The target is an SH3b domain-containing protein from Actinomycetes.

Target sequence: MGAALLATALLGGTAGVAAAAPEVGTQAARGYVTQGNLRKDPNLSAAIIVTIYNQWVDINCWIDAGPNGFGSNRWFKATYYGQTGYLSSGVVSSQPSVGHC

Starting nanobody, numbered sequentially along its chain: QVQLVESGGGLVQTGDSLRLSCAASGRTSGVTLMGWFRQAPGKERELVAAIILESGSTYYADFAKGRFTISRDNAKNMLYLRMSSLKPEDTAVYYCAAVRVRRIGGGGSEKMYWGQGTQVTVSS

Backbone model:
Amino acid sequence: MGAALLATALLGGTAGVAAAAPEVGTQAARGYVTQGNLRKDPNLSAAIIVTIYNQWVDINCWIDAGPNGFGSNRWFKATYYGQTGYLSSGVVSSQPSVGHC
Amino acid sequence: QVQLVESGGGLVQTGDSLRLSCAASGRTSGVTLMGWFRQAPGKERELVAAIILESGSTYYADFAKGRFTISRDNAKNMLYLRMSSLKPEDTAVYYCAAVRVRRIGGGGSEKMYWGQGTQVTVSS
């Protein structure tokens, strides 16, 4: 949308410095979710905070808990637009290397 | 799309055994896991036991280990929970559940299906 380009302050702010400064020493741990439920707790009966569609999300850490429906007990703690919850590992493609929760 | 109907609940005494049944019907292709969950009044729904359909691997909550057995009859599309040595704290509505997944690229999507539940009441 044309209004999204009004955030050109981000682009404009980096126009003179974009070539100079990648983020120092920090790498985002991101995973891709085609369709996945962000749940309050790492189990299939937990309330769904939101269903994520076709988005990269921040992956904080992993935990093994109840079965996730994909033949695994692995869940990722993830943050999406300021909401933190749990994703079945099976809904996350391009899984980053992260630590244990 | 996936219909699940539980049966076999009822009122029993401490120490009794009971077998719950769940008939699955509808579009069951892509179901990868079936399980039993329970919910006591004022408590959150919790896993009791689950079976991974491809491998036959089972999972049990700690309170169920040694007392409950999950099994499946693939030919009849039936899921069972045999509960033995029942205690008053096992009193709950027991739900059959199925997880259907769709694998897309390196990830996938999942959807839970639930039955209406069957009441199990264990008196002292």

The structures here are all computed rather than measured, so take every effect on binding as a prediction.

## Variant 1: A50E

We begin with A50E, which is flagged for a possible large loss of affinity. The binder's A50, in CDR2, only grazes P67 of the target, and with glutamate there the complex cannot be modelled reliably. A long, charged side chain is probably a poor fit beside that nonpolar proline ring. We keep the starting sequence as our working design.

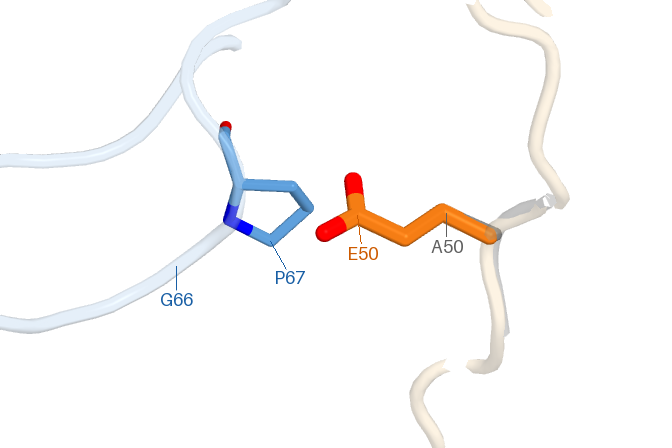
A50E is laid onto the earlier pose near target G66 and P67, with the old side chain gray, the new one orange and the target's residues blue. These views use one predicted model apiece and draw its polar contacts as dashes; only those that persist from model to model count as bonds in the text.

## Variant 2: Y59R/R103K/G108V

Carrying Y59R/R103K/G108V, the binder is predicted to bind far worse than the working design. Y59 in CDR2 normally rests against target P67. In CDR3, R103 brushes target F70, and G108 makes a backbone-to-backbone hydrogen bond with target G90. The variant has no dependable binding position, so we cannot inspect its contacts or blame any one mutation. We leave all three behind.

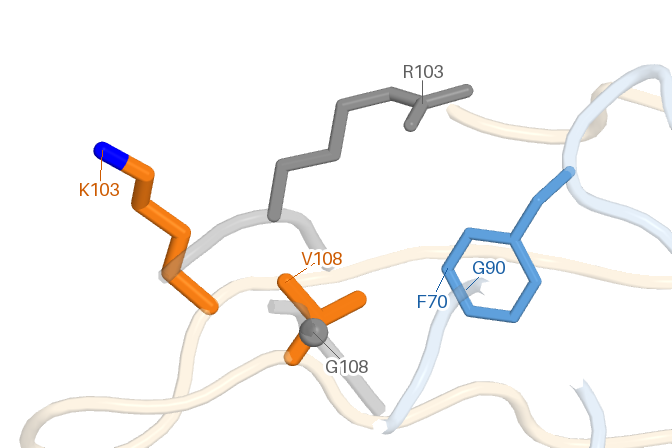
G108V and R103K are overlaid on the earlier pose, with target F70 and G90.

## Variant 3: R103H/I104K/G108R

We would expect R103H/I104K/G108R to bind more tightly than the working design. H103 has no lasting contact, and K104 lies against target T34 just as isoleucine did. R108 still hydrogen-bonds to the backbone of target G90, and now also leans on that residue and on F70.

Elsewhere, the binder's L33, F37 and V99 pick up contact with target L44. Its E110 loses a hydrogen bond to target N37 and a salt bridge to R39, and its W114 leaves target S45. The added packing may outweigh those losses, though this comparison cannot divide the credit. This becomes the working design.

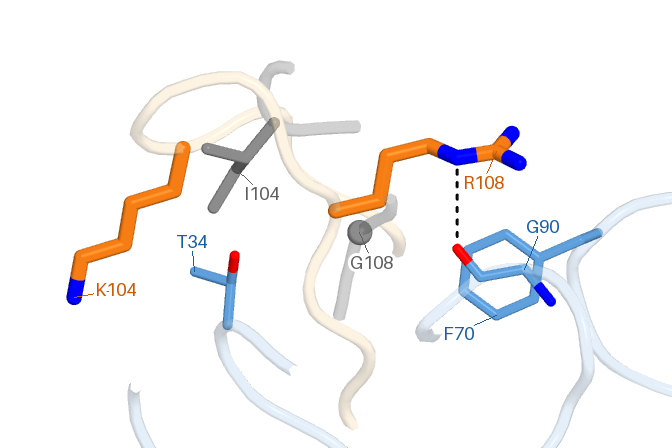
G108R and I104K are shown with target T34, F70 and G90.

## Variant 4: R108G

Next comes R108G, whose computed binding is judged worse than the working design's. Without the arginine, the packing and hydrogen bond give way to faint contact with target Q35, F70, G90 and V91. The binder's V101 gains contact with target G69, but E110 loses its hold on target V91 and the N37 backbone. Because only one residue changes, we can infer that the arginine itself contributes, and we keep it.

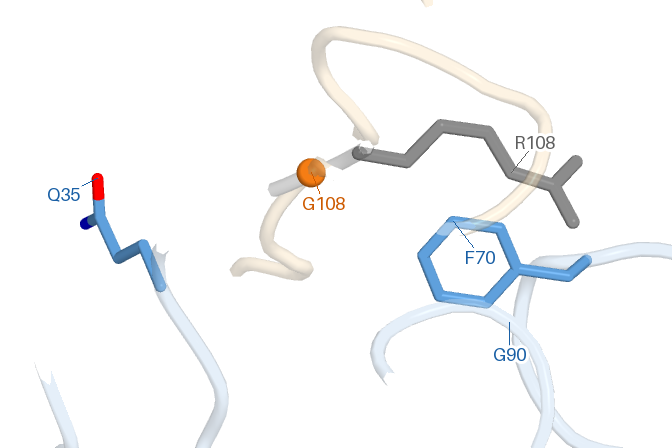
R108G is shown with target Q35, F70 and G90.

## Variant 5: I52L/S109D/E110T

For I52L/S109D/E110T, the prediction flags a large drop in affinity. I52 in CDR2 only skims target N68 and G71, while S109 in CDR3 sits against target Q35. E110 does much more, hydrogen-bonding to target S88 and the N37 backbone and lying against F70 and V91. No credible complex emerges for the variant. Threonine may be too short to do glutamate's job, but the other mutations could also be responsible. The working design stands.

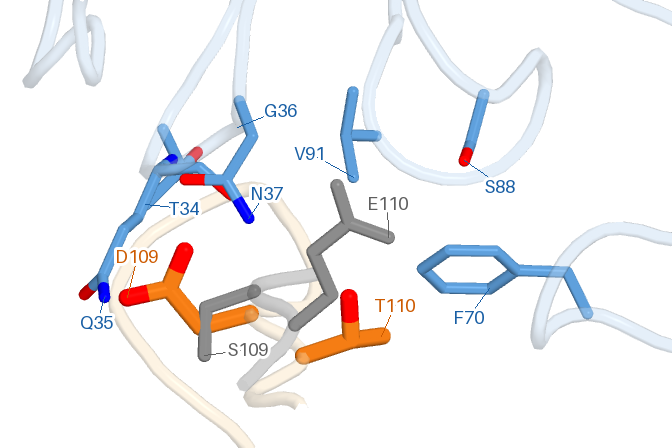
E110T and S109D are overlaid on the earlier pose, with target residues including Q35, N37, F70 and S88.

## Variant 6: E110R

With E110R, the binder is modelled as binding far worse than the working design, and its placement becomes uncertain. Glutamate accepts hydrogen bonds, which suits its partners on the target, S88 and the N37 backbone. Arginine is a bulkier donor, and it brings positive charge toward target R39. Both differences plausibly hurt, and E110 stays.

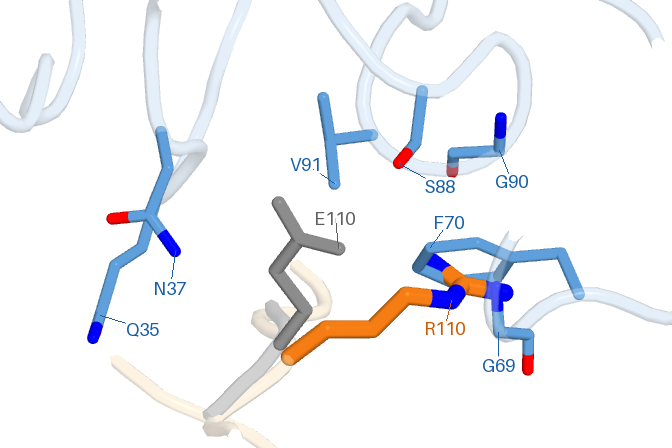
E110R is overlaid on the earlier pose, with target residues including N37, F70, S88 and V91.

## Variant 7: S109P

We would expect S109P to bind much more weakly than the working design. Serine rests against target Q35, whereas the proline variant finds no convincing place on the target. Proline restricts the backbone and removes its amide hydrogen, so it may distort the loop right between R108 and E110, two residues that make hydrogen bonds across the interface. We set it aside.

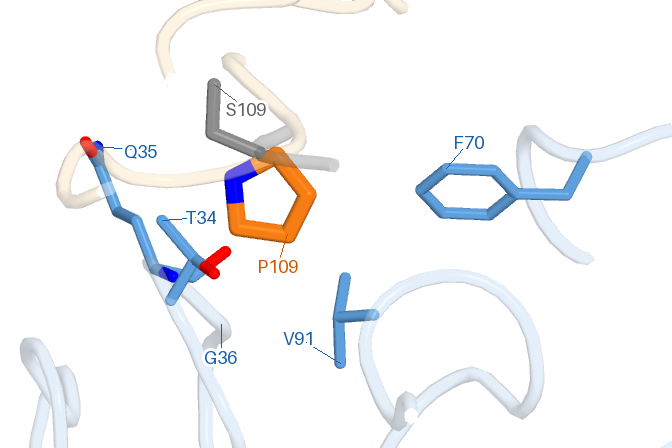
S109P is overlaid on the earlier pose, with target residues including T34, Q35 and G36.

## Variant 8: L33P

L33P is compared with the working design, and its predicted binding comes out far worse. The binder's L33, in CDR1, lies against L44 and G69 in two target loops. With proline, we get no trustworthy arrangement of the two proteins. The ring likely lacks leucine's nonpolar reach, and may also strain the binder's backbone. We keep leucine.

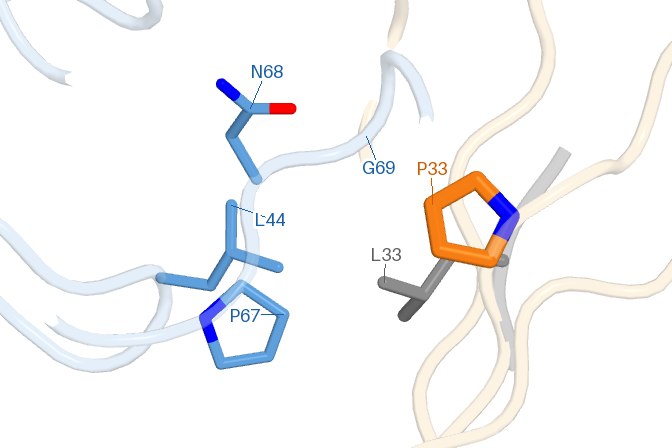
L33P is overlaid on the earlier pose, with target L44, P67, N68 and G69.

## Variant 9: S109M

S109M is flagged for a possible steep fall in affinity. Again we replace the serine that meets target Q35, and again the binding position is unresolved. Methionine does not restrict the backbone as proline does, and the known contacts do not explain this result. The mutation is not carried forward.

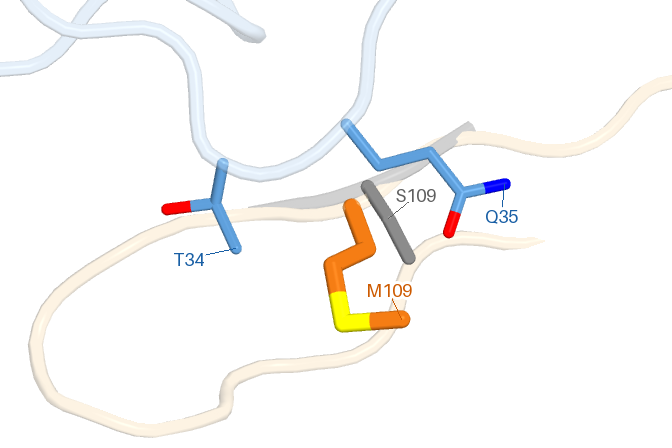
S109M is shown with target T34 and Q35.

## Variant 10: K111E

Carrying K111E, the binder is predicted to bind better than the working design. The CDR3 lysine has no steady partner, and the glutamate makes only glancing contact with target Q35. But look next door: the binder's E110 recovers its salt bridge with target R39. It also trades its hydrogen bond to the target's N37 backbone for one from its own backbone to N37, and loses contact with V91.

The benefit therefore seems indirect, perhaps because a more negative loop sits more comfortably near R39. K111E joins the working design.

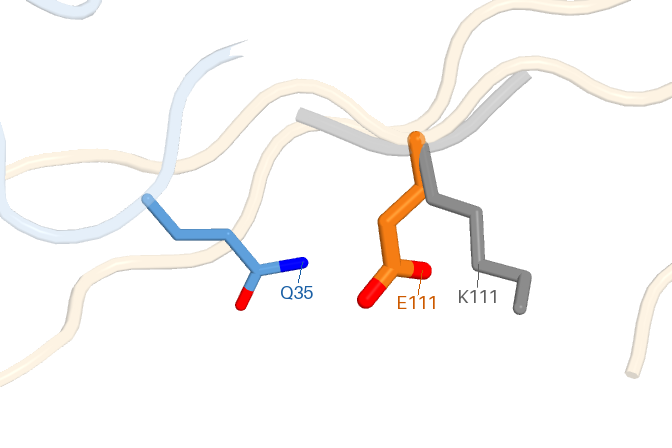
K111E is shown with target Q35.

## Variant 11: M112D

We would expect M112D to hold the target more tightly than the working design does. Methionine at this CDR3 position lies against target L44, and aspartate exchanges that contact for a salt bridge with target R39. Meanwhile, the binder's E110 settles against target N37 and V91, giving up the hydrogen bond from its own backbone to N37.

Other binder residues already cover L44, so a second acidic partner for R39 is probably worth more than the methionine. We carry M112D forward.

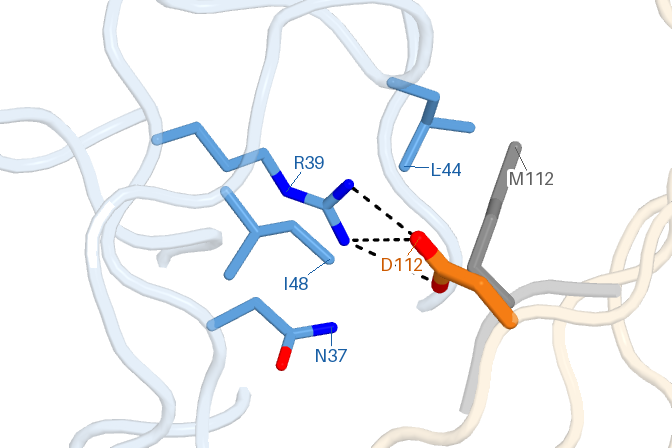
M112D is shown with target N37, R39, L44 and I48.

## Variant 12: R108G

Now R108G is tried on the updated working design, and its computed binding is judged far worse. Glycine manages a backbone hydrogen bond with target G90, but the arginine's packing against F70 and G90 disappears. The binder's V101 gains contact with target G69, and H103 with F70. E110 gains a hydrogen bond to the G69 backbone while pulling away from target N37 and V91.

Since a hydrogen bond to G90 survives, the arginine's value probably lies largely in its packing and in positioning the loop. R108 stays.

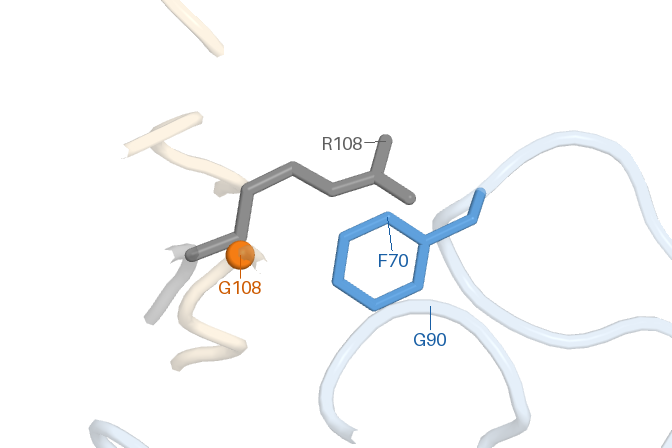
R108G is shown with target F70 and G90.

## Variant 13: A50E

A50E, applied to the current working design, is flagged for a possible large affinity loss. Alanine still makes only light contact with target P67, and glutamate again leaves the complex poorly defined. Acidic residues are evidently useful only in particular places; here, the likely problem remains bulk and charge beside a nonpolar ring. We keep alanine.

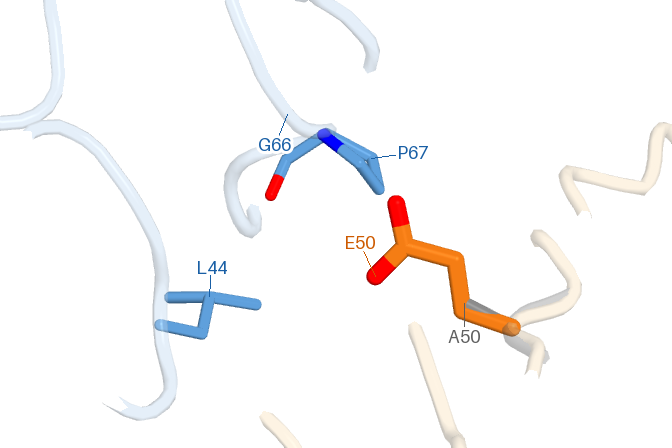
A50E is overlaid on the earlier pose, with target L44, G66 and P67.

## Variant 14: L33Q/V101N/R108L

With L33Q/V101N/R108L, the binder is modelled as binding far worse than the working design, with no reliable orientation on the target. Two mutations put polar amides at nonpolar contacts: L33 against target L44, and V101, in CDR3, against target F70. The third removes the arginine that lies along target F70 and G90. Any of these could be costly, and we adopt none.

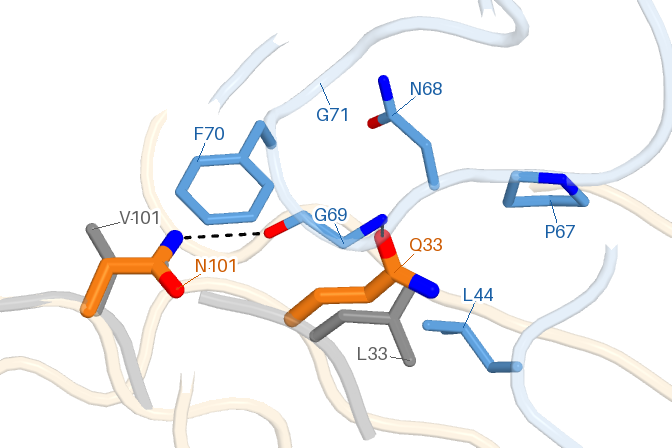
L33Q and V101N are shown with target residues including L44, G69 and F70.

## Variant 15: S109L

We would expect S109L to bind more tightly than the working design. Serine meets only target Q35, while leucine spans both Q35 and T34. Beside it, the binder's R108 adds a hydrogen bond to the backbone of target V92, although E110 loses some packing against target N37.

Why leucine, when methionine fares so badly? Its branched shape may fit better, but methionine was tried before K111E and M112D, so the surrounding loop could matter too. We cannot conclude that any hydrophobic residue will do. S109L enters the working design.

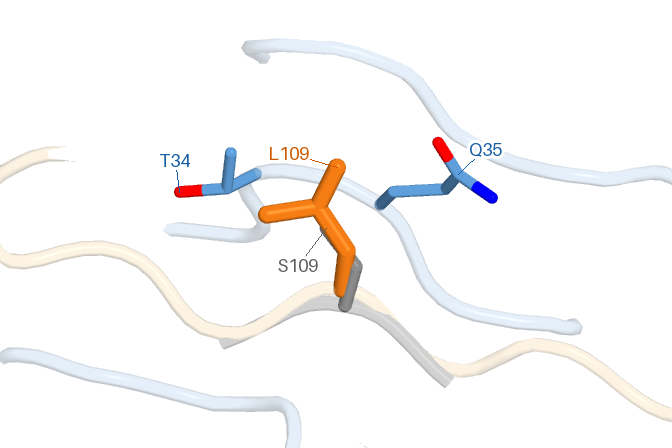
S109L is shown with target T34 and Q35.

## Variant 16: V99Y/V101M/E110H

Set against the working design, V99Y/V101M/E110H is judged far worse in predicted binding. V99 in CDR3 nestles against target L44 and G69, and V101 against F70. E110 by now hydrogen-bonds with target Q35, S88 and the N37 backbone, pairs with R39 and touches F70.

The variant cannot be placed with any certainty. Larger side chains may crowd the valine sites, and histidine cannot supply the negative charge, but we cannot separate these effects. The working design is unchanged.

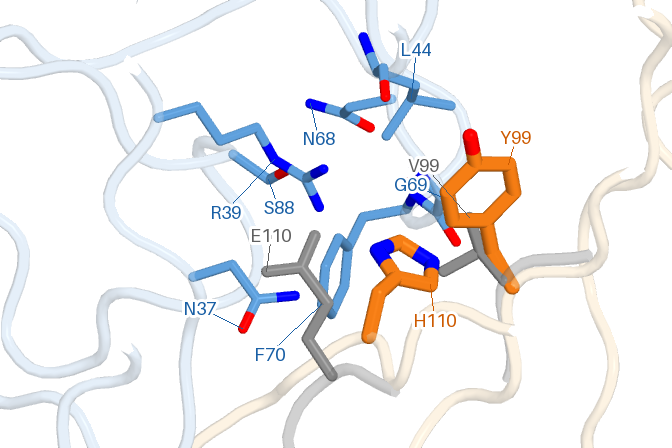
E110H and V99Y are overlaid on the earlier pose, with target residues including N37, R39, L44 and F70.

## Variant 17: Y59K/E111R/D112N

The prediction for Y59K/E111R/D112N flags a large loss of affinity, and it yields no settled complex. Y59K removes the aromatic ring from beside target P67. E111R reverses a charge near target Q35, and D112N neutralizes a salt-bridge partner of target R39. The result fits a preference for acidic residues in this stretch, though losing the tyrosine could also account for it. We discard all three.

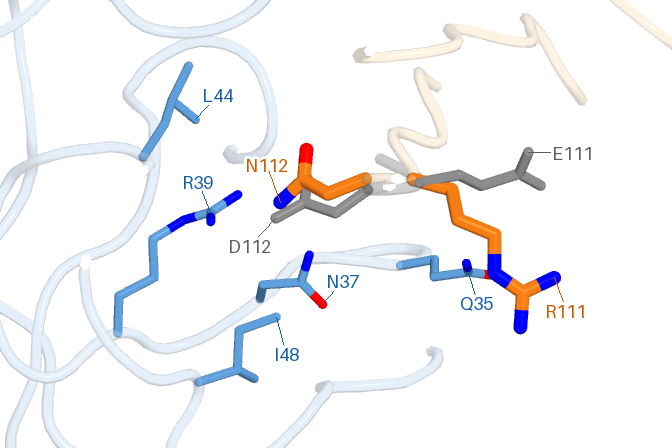
D112N and E111R are overlaid on the earlier pose, with target residues including Q35, N37 and R39.

## Variant 18: L33R

Carrying L33R, the binder is predicted to bind far worse than the working design. Leucine's contacts with target L44 and G69 give way to an ill-defined complex. Arginine probably brings too much length and charge to this nonpolar spot. Together with the proline and the glutamine-containing variant, that suggests a need for a medium-sized hydrophobic side chain. L33 stays.

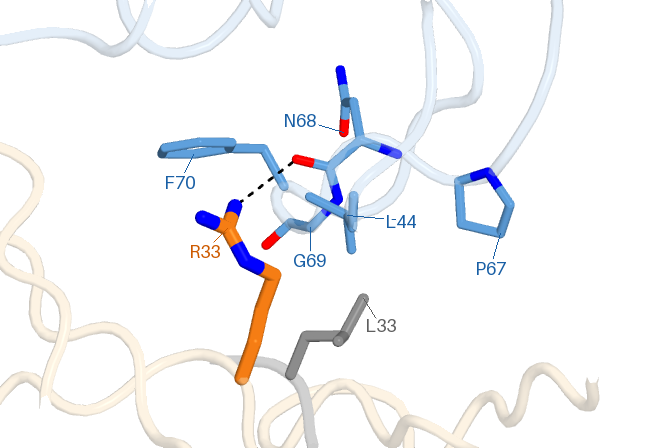
L33R is overlaid on the earlier pose, with target residues including L44, G69 and F70.

## What this target wants

The best design overall is variant 15, carrying R103H/I104K/G108R/S109L/K111E/M112D, all in CDR3. It is predicted to bind far better than the starting nanobody, and its interface is modelled with confidence.

Final sequence: QVQLVESGGGLVQTGDSLRLSCAASGRTSGVTLMGWFRQAPGKERELVAAIILESGSTYYADFAKGRFTISRDNAKNMLYLRMSSLKPEDTAVYYCAAVRVRHKGGGRLEEDYWGQGTQVTVSS

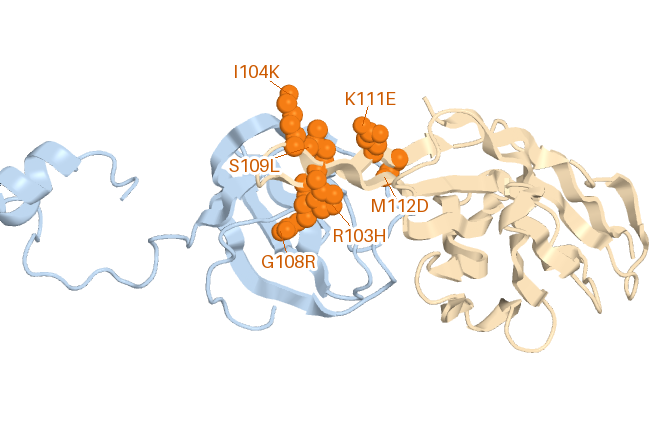
The whole final complex is shown with the target pale blue, the binder pale orange and the side chains that differ from the start as orange spheres.

The predictions favor an interface centered on binder positions 108 to 112. Arginine at 108 lies against target F70 and G90 and hydrogen-bonds to the G90 and V92 backbone. Leucine at 109 covers target T34 and Q35. Glutamate at 110 links target Q35, N37, R39, F70 and S88, and aspartate at 112 gives R39 a second salt bridge. Glutamate at 111 seems to help indirectly. H103 and K104 are never tested alone, so their value is unknown.

Around that segment, the models favor nonpolar packing: the binder's L33 and V99 against target L44 and G69, V101 against F70, and L47 and Y59 against P67, with a small residue at 50. Binder T32 hydrogen-bonds to the target's G69 backbone, and framework F37, R45 and W114 meet target S45, though none of these four is varied.

The predictions argue most directly against glutamate at binder position 50, proline or arginine at 33, glycine at 108, proline at 109 and arginine at 110. Methionine at 109 also fares poorly in the one setting tried. In short, they favor acidic side chains facing target R39, well-fitted nonpolar ones at L44 and P67, and an arginine reaching along F70 to the target's backbone.